# Shaping a minibinder against NrdH-redoxin

The target was NrdH-redoxin from Actinomycetes.

Target sequence: MVAKTSHERGLRTVDSVTETNESPGARVLLLGRPGCHLCDDARAVVAAVCAELGVGWTERSIDGDPELQRRYGEQIPVTFVDGAQHDFWRVDADRLRRALTGAL

Starting binder sequence: SSLEELKKRLIEAVRKMERGELEAAEIFIAALRGLAKHEEGEKVLKEVAEELKKEGLIEYAMPGAEHIAMNSEDEKRKKAAKKFLEFLKAAQ

In silico complex, binder last:
Amino acid sequence: MVAKTSHERGLRTVDSVTETNESPGARVLLLGRPGCHLCDDARAVVAAVCAELGVGWTERSIDGDPELQRRYGEQIPVTFVDGAQHDFWRVDADRLRRALTGAL
Amino acid sequence: SSLEELKKRLIEAVRKMERGELEAAEIFIAALRGLAKHEEGEKVLKEVAEELKKEGLIEYAMPGAEHIAMNSEDEKRKKAAKKFLEFLKAAQ
Repeated sequence: MVAKTSHERGLRTVDSVTETNESPGARVLLLGRPGCHLCDDARAVVAAVCAELGVGWTERSIDGDPELQRRYGEQIPVTFVDGAQHDFWRVDADRLRRALTGAL
Repeated sequence: SSLEELKKRLIEAVRKMERGELEAAEIFIAALRGLAKHEEGEKVLKEVAEELKKEGLIEYAMPGAEHIAMNSEDEKRKKAAKKFLEFLKAAQ
């Protein structure tokens, strides 16, 4: 149980790694783009839930990536949990919390 | 391909959104795109909003309408989404 990267800094105990929000250990990925109001709303929910649970997260823009644009451009913001697509357009805090805690 | 089929697809997409079914986004967008092309599409969008109200599903259609209204590069689709959002709010 070790958080070793700057991507996980807001949620972790170890602090000597990179300064970015990107981390191999992040459990939540938010795909969005600059200037996207729905992405801003989704980010707020993801940040809050992840901070509450001590879970790492990262954000990635689809700009400059034709494959991501083709695949997700009409769904952004898209949220992934543990590599699987979780939600689109909005993020429900309770649903995200349940996905991250493994509630049956 | 008919207006009635597009209406049914749009309502089904919103039902899928309530259930968290990820394919709902693609279905919603395709149905709205089809309705945006038809002269009578706006009337159908109003009917969809009324049906969604009966099912208690208005809130699940709002994010998709907002997304397209704000982000679509297609002006017909943006206009249709803005009208749909207007109808959804009026039905709320």

Every structure and binding outcome here was predicted by computation, not measured.

## Around the target's W89

We began with I29L, in the binder's second helix, where isoleucine rested against the target's E74 and W89. The new binder was predicted to outperform the starting design by a wide margin, and it became the baseline. Leucine touched the same two partners. Perhaps moving the branch point away from the backbone suited the helix or eased the fit.

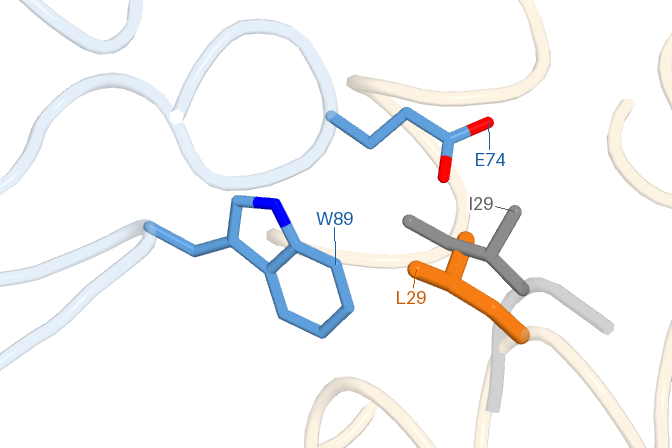
I29L beside the target's E74 and W89, with the old side chain gray, the new one orange and target residues blue. These views use one predicted model apiece and draw its polar contacts as dashes; the discussion ignores those that don't recur across predictions.

Next came G64L, at a glycine in helix 4 that just grazed the target's W89. Predicted binding went down. Leucine did press against W89, but the binder shifted, and its M17, L22 and A25 each lost a contact. There was probably too little room for so large a side chain.

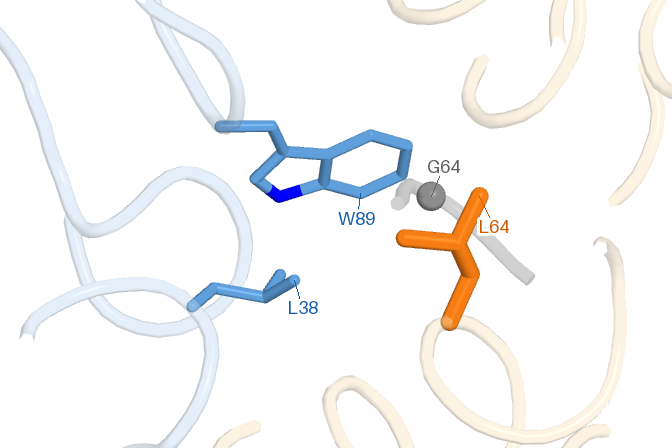
G64L with the target's L38 and W89.

Round three was H67V, also in helix 4, where histidine lay against the target's L38, E74, I76 and W89. The modelled effect was positive, and the swap joined the baseline. Valine kept all those partners except L38, which the binder's P63 picked up. The binder's N71 and S72 gained hydrogen bonds to the target's R33 and E74, respectively, though some packing was lost elsewhere. A compact, nonpolar residue may have let this helix settle better.

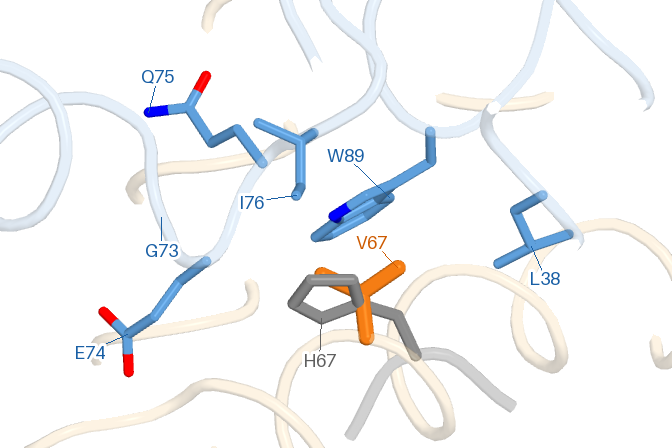
H67V among the target's L38, G73, E74, Q75, I76 and W89.

## The rim and beyond

E26K reversed a charge on helix 2, at a position with no lasting target contact. In the prediction, this binder performed like the baseline, so the swap was not kept. Lysine found no partner either, which probably left the charge with little to act on.

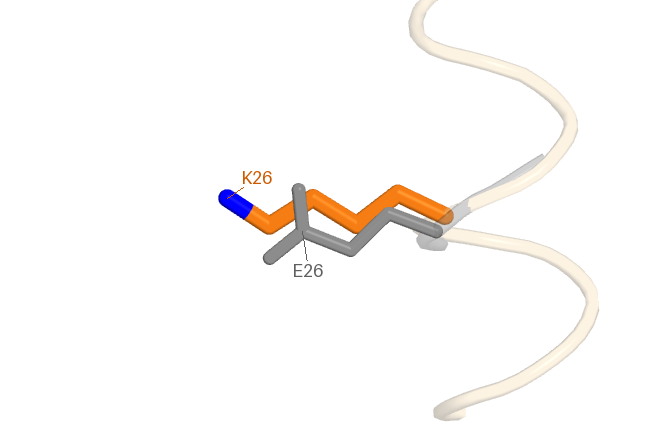
E26K, with no target residue near enough to show.

Then came A91L, at an alanine in helix 5 that lay off the interface. Computed binding fell. Leucine did not reach the target, yet the binder's E66 lost its hydrogen bond and packing with the target's H37. The contacts did not reveal how the two were linked.

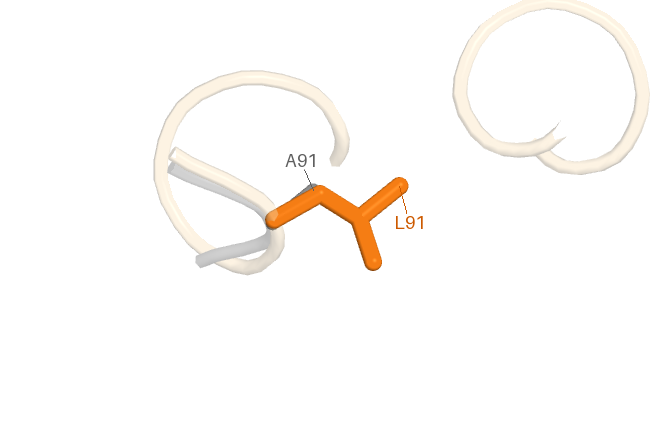
A91L, with no target residue in drawing range.

Round six tried E73M, at a loop glutamate that brushed the target's Q69. The predicted effect was neutral, and the baseline stood. Methionine skimmed the target's Q69 and R70, presumably too lightly to matter.

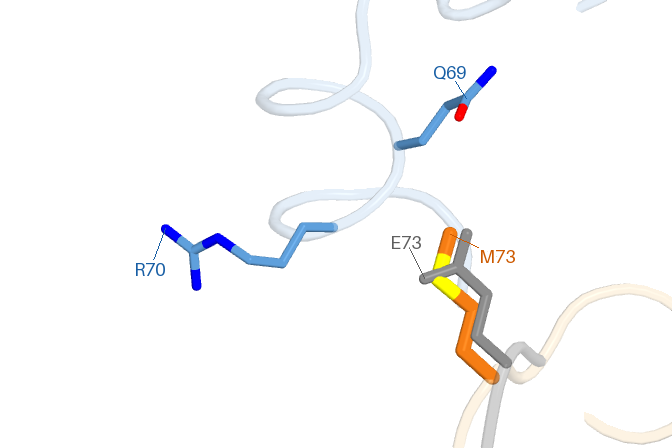
E73M near the target's Q69 and R70.

## Facing the target's L38 and E74

Round seven combined P63A, S72N and E73H. On the target, the proline had rested on L38 and R90, the serine had hydrogen-bonded and packed with E74, and the glutamate had brushed Q69. This binder was predicted to underperform the baseline. Alanine lost L38, asparagine kept the hydrogen bond without the packing, and histidine found no partner. Those losses may have outweighed contacts gained elsewhere, but no single swap could be blamed.

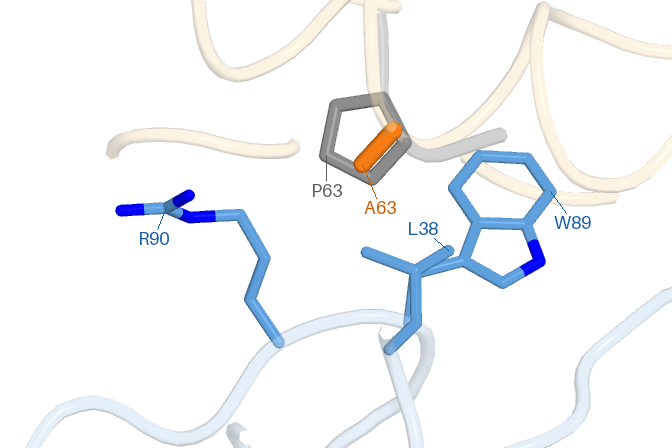
P63A with the target's L38, W89 and R90.

P63A returned, now with E18G and R77L. The binder's E18 had grazed the target's R95, and its R77 had formed a salt bridge with the target's E74. Modelled binding dropped sharply. Alanine kept both of proline's partners this time, and the glycine backbone hydrogen-bonded to R95. But leucine made no steady contact, and the binder's L29 and S72 stopped packing against E74. The lost salt bridge was a plausible cause, although glycine could also have loosened helix 1.

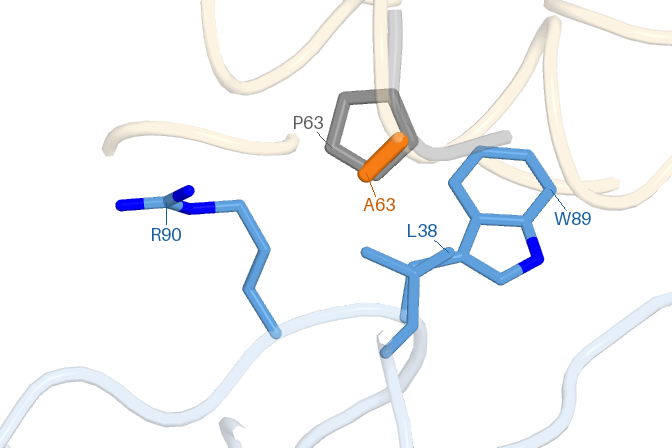
P63A beside the target's L38, W89 and R90.

Round nine was D74H, at a binder loop aspartate with no stable hold on the target. The effect on predicted binding was negative. Histidine came only into glancing contact with the target's E74, too little to explain the result.

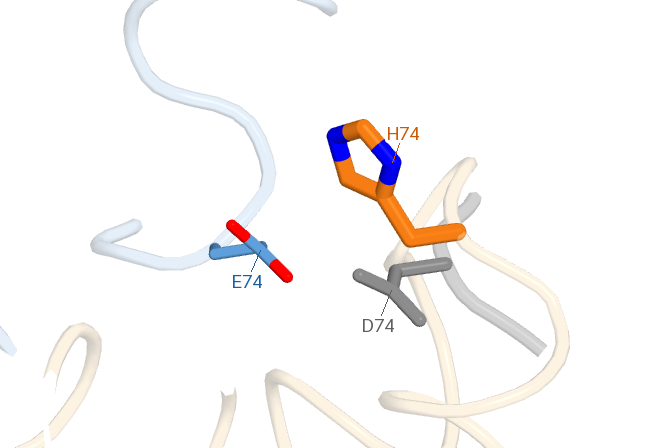
The binder's D74H near the target's E74.

P63K, S72T and E73A followed, again replacing the residues that met the target's L38 and R90, its E74 and, faintly, its Q69. The model put this binder far below the baseline. Lysine lay against the target's H37 and L38, threonine preserved serine's contacts, and alanine had none. The binder shifted, and its M17 and L22 came off the target's F88. A long, charged residue may have fitted proline's site poorly, though it was never tested alone.

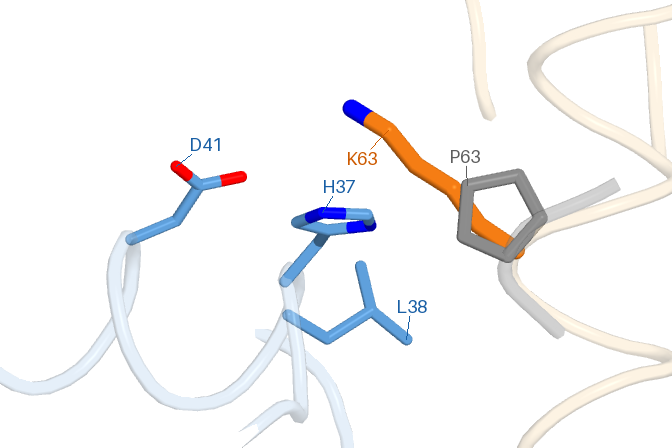
P63K with the target's H37, L38 and D41, the old binder overlaid on the new pose.

## From the target's F88 to its Q69

Round eleven brought L22T, E59D and Y60W. Leucine had leaned on the target's H86 and F88, while the glutamate backbone hydrogen-bonded to the target's R90 and tyrosine grazed that same arginine. Predicted binding was flat, so the baseline stayed. Threonine and aspartate kept only faint contacts, whereas tryptophan lay against the target's R90 and R95. Gains and losses may simply have cancelled.

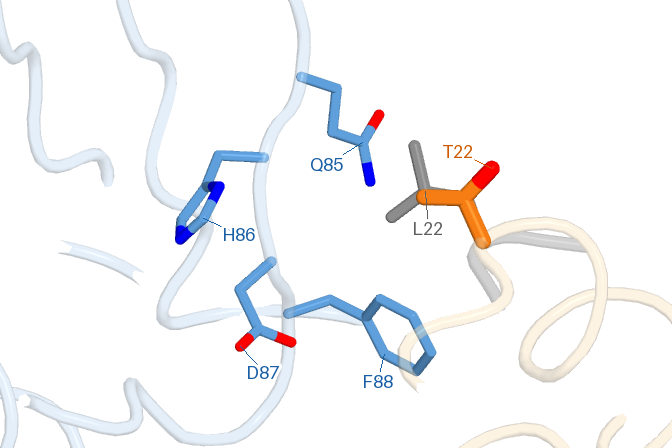
L22T beside the target's Q85, H86, D87 and F88.

Next were E18Q, A25W and L29Y. On the target, glutamate had brushed R95, alanine had met Q75 and F88, and leucine had met E74. The computed effect was negative. Each new residue made a hydrogen bond, and both rings reached the target's W89. However, the binder's N71 and S72 lost their own hydrogen bonds. The added bulk may have bought local contacts at the expense of the neighboring patch.

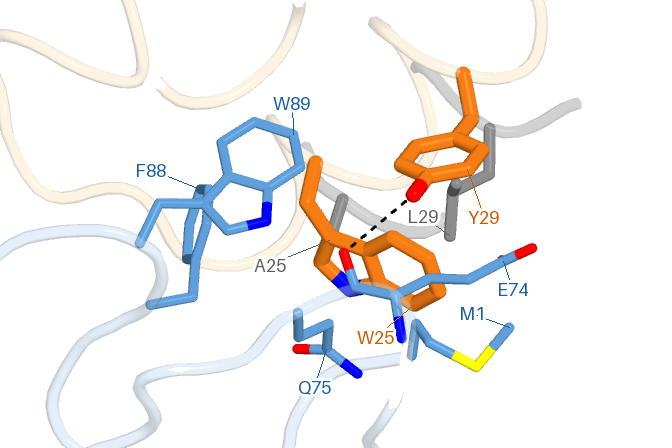
A25W and L29Y with the target's E74, Q75, F88 and W89.

S72H then changed only the serine that packed and hydrogen-bonded with the target's E74. This binder was expected to underperform the baseline. Histidine held no steady contact, and the binder's N71 lost its bond to the target's R33, even as its A25 and L29 regained the target's W89. The site seemed to suit a small hydrogen-bond donor better than a ring.

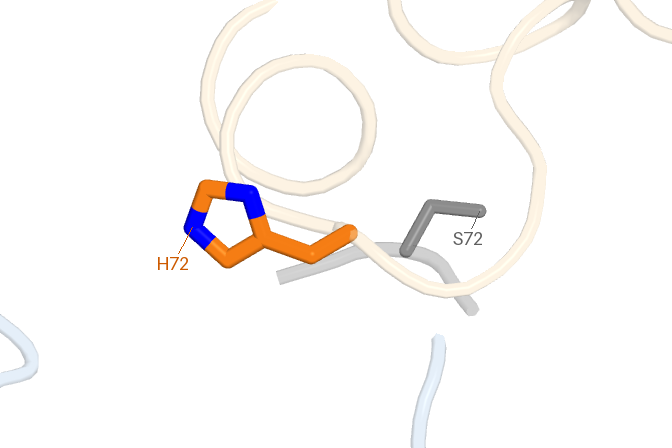
S72H, with the old binder overlaid on the new pose and no target residue near enough to show.

Round fourteen combined E26K, M70K and E73M. Of the old residues, only E73 had even a light touch on the target, at Q69. Predicted binding went up, and all three swaps entered the baseline. K26 now lay against the target's F88 and M73 against its Q69 and R70, while K70 had no partner. Nearby packing rearranged, with the binder's L22 trading the target's F88 for R95. Long, flexible side chains may have extended the contact surface. Since E26K and E73M had each been neutral alone, the gain could have come from M70K or from the combination.

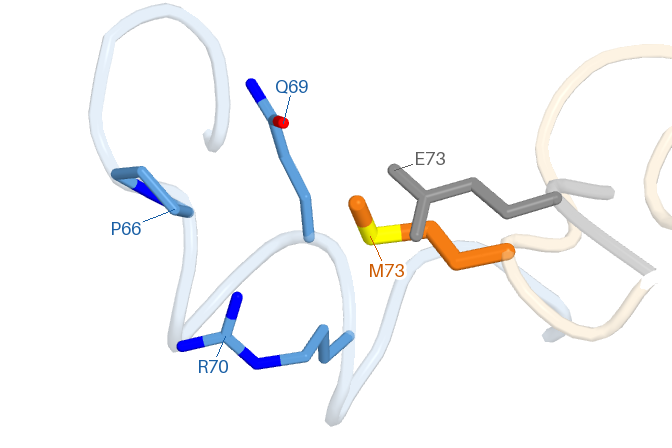
E73M with the target's P66, Q69 and R70.

Then came A25V, L29T and M73E. On the target, alanine had touched F88 and W89, leucine both rings plus Q75, and methionine Q69 and R70. The modelled effect was strongly negative. Valine added Q75, but threonine and glutamate only skimmed the target's E74. The binder shifted, and its R33 lost a salt bridge to E74. Replacing two nonpolar side chains with polar ones probably cost useful packing, though the swaps could not be separated.

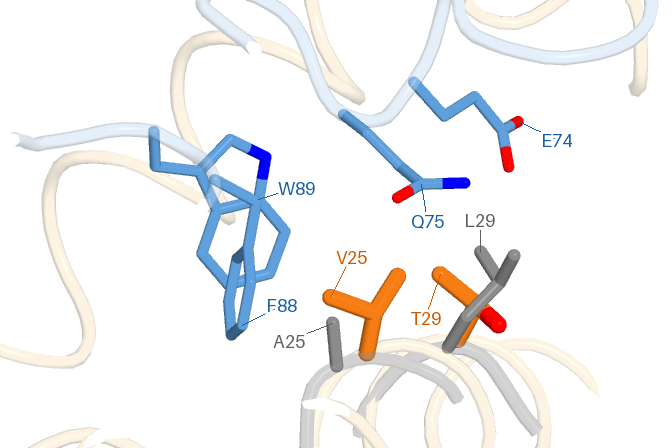
A25V and L29T with the target's E74, Q75, F88 and W89, the old binder overlaid on the new pose.

Round sixteen tried R33N, G64L and M73P. Arginine had paired with the target's E74, glycine had grazed its W89, and methionine had covered its Q69 and R70. This binder was predicted to fall far short of the baseline. Asparagine lost the salt bridge, leucine pressed on W89 while the binder's V67 came off it, and proline met E74 instead of methionine's partners. Lost charge pairing, crowding and a stiffer loop could all have contributed.

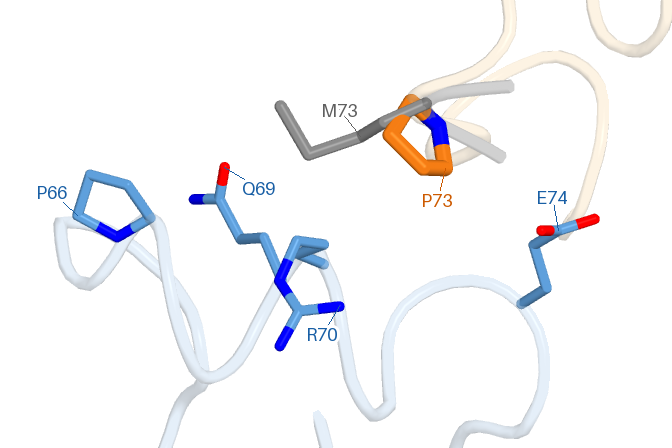
M73P with the target's P66, Q69, R70 and E74.

A91L was then tried on the current baseline, where the alanine still lay clear of the target. Computed binding was down again. Leucine made no contact, but the binder's L22 and L29 lost the target's R95 and W89, respectively. Any influence was presumably indirect.

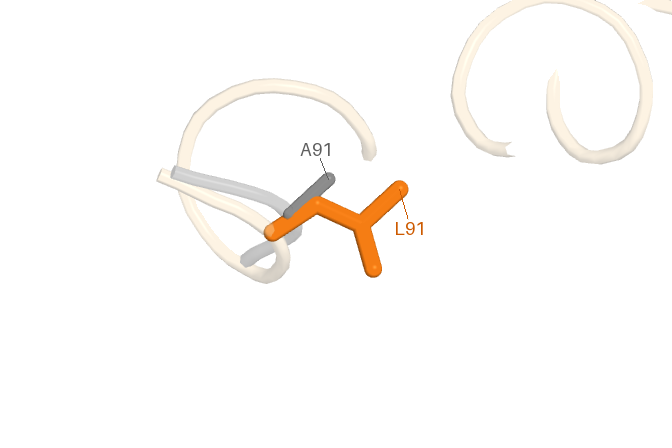
A91L, with the old binder overlaid on the new pose and no target residue in drawing range.

## The interface as a whole

The best design came from round fourteen and carried E26K, I29L, H67V, M70K and E73M. It was predicted to bind far better than the start, and its interface was modelled with confidence.

Final binder sequence: SSLEELKKRLIEAVRKMERGELEAAKIFLAALRGLAKHEEGEKVLKEVAEELKKEGLIEYAMPGAEVIAKNSMDEKRKKAAKKFLEFLKAAQ

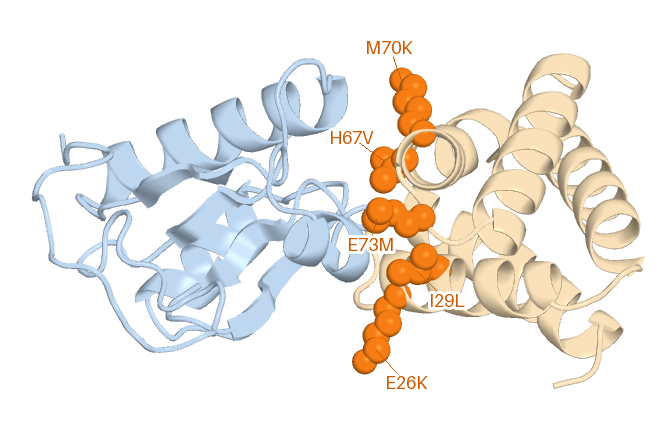
The final complex, with the target pale blue, the binder pale orange and side chains that differ from the start as orange spheres.

So what did this target want? The predictions favored nonpolar cover for its F88 and W89, supplied by the binder's M17, A25, F28, L29, V67 and I68. Leucine at 29 and valine at 67 had the clearest support, each from a single swap. Around the target's E74, they favored a small hydrogen-bond donor at binder position 72 and arginines at 33 and 77, although the arginines were only changed alongside other residues. More tentatively, they favored proline at 63 against the target's L38, and methionine at 73 against its Q69 and R70, together with lysines at 26 and 70.

The predictions argued against leucine at binder positions 64 or 91, histidine at 72 or 74, and combinations that put large rings at 25 and 29 or a small polar residue at 29. A new contact often failed to pay when established ones were lost along the way.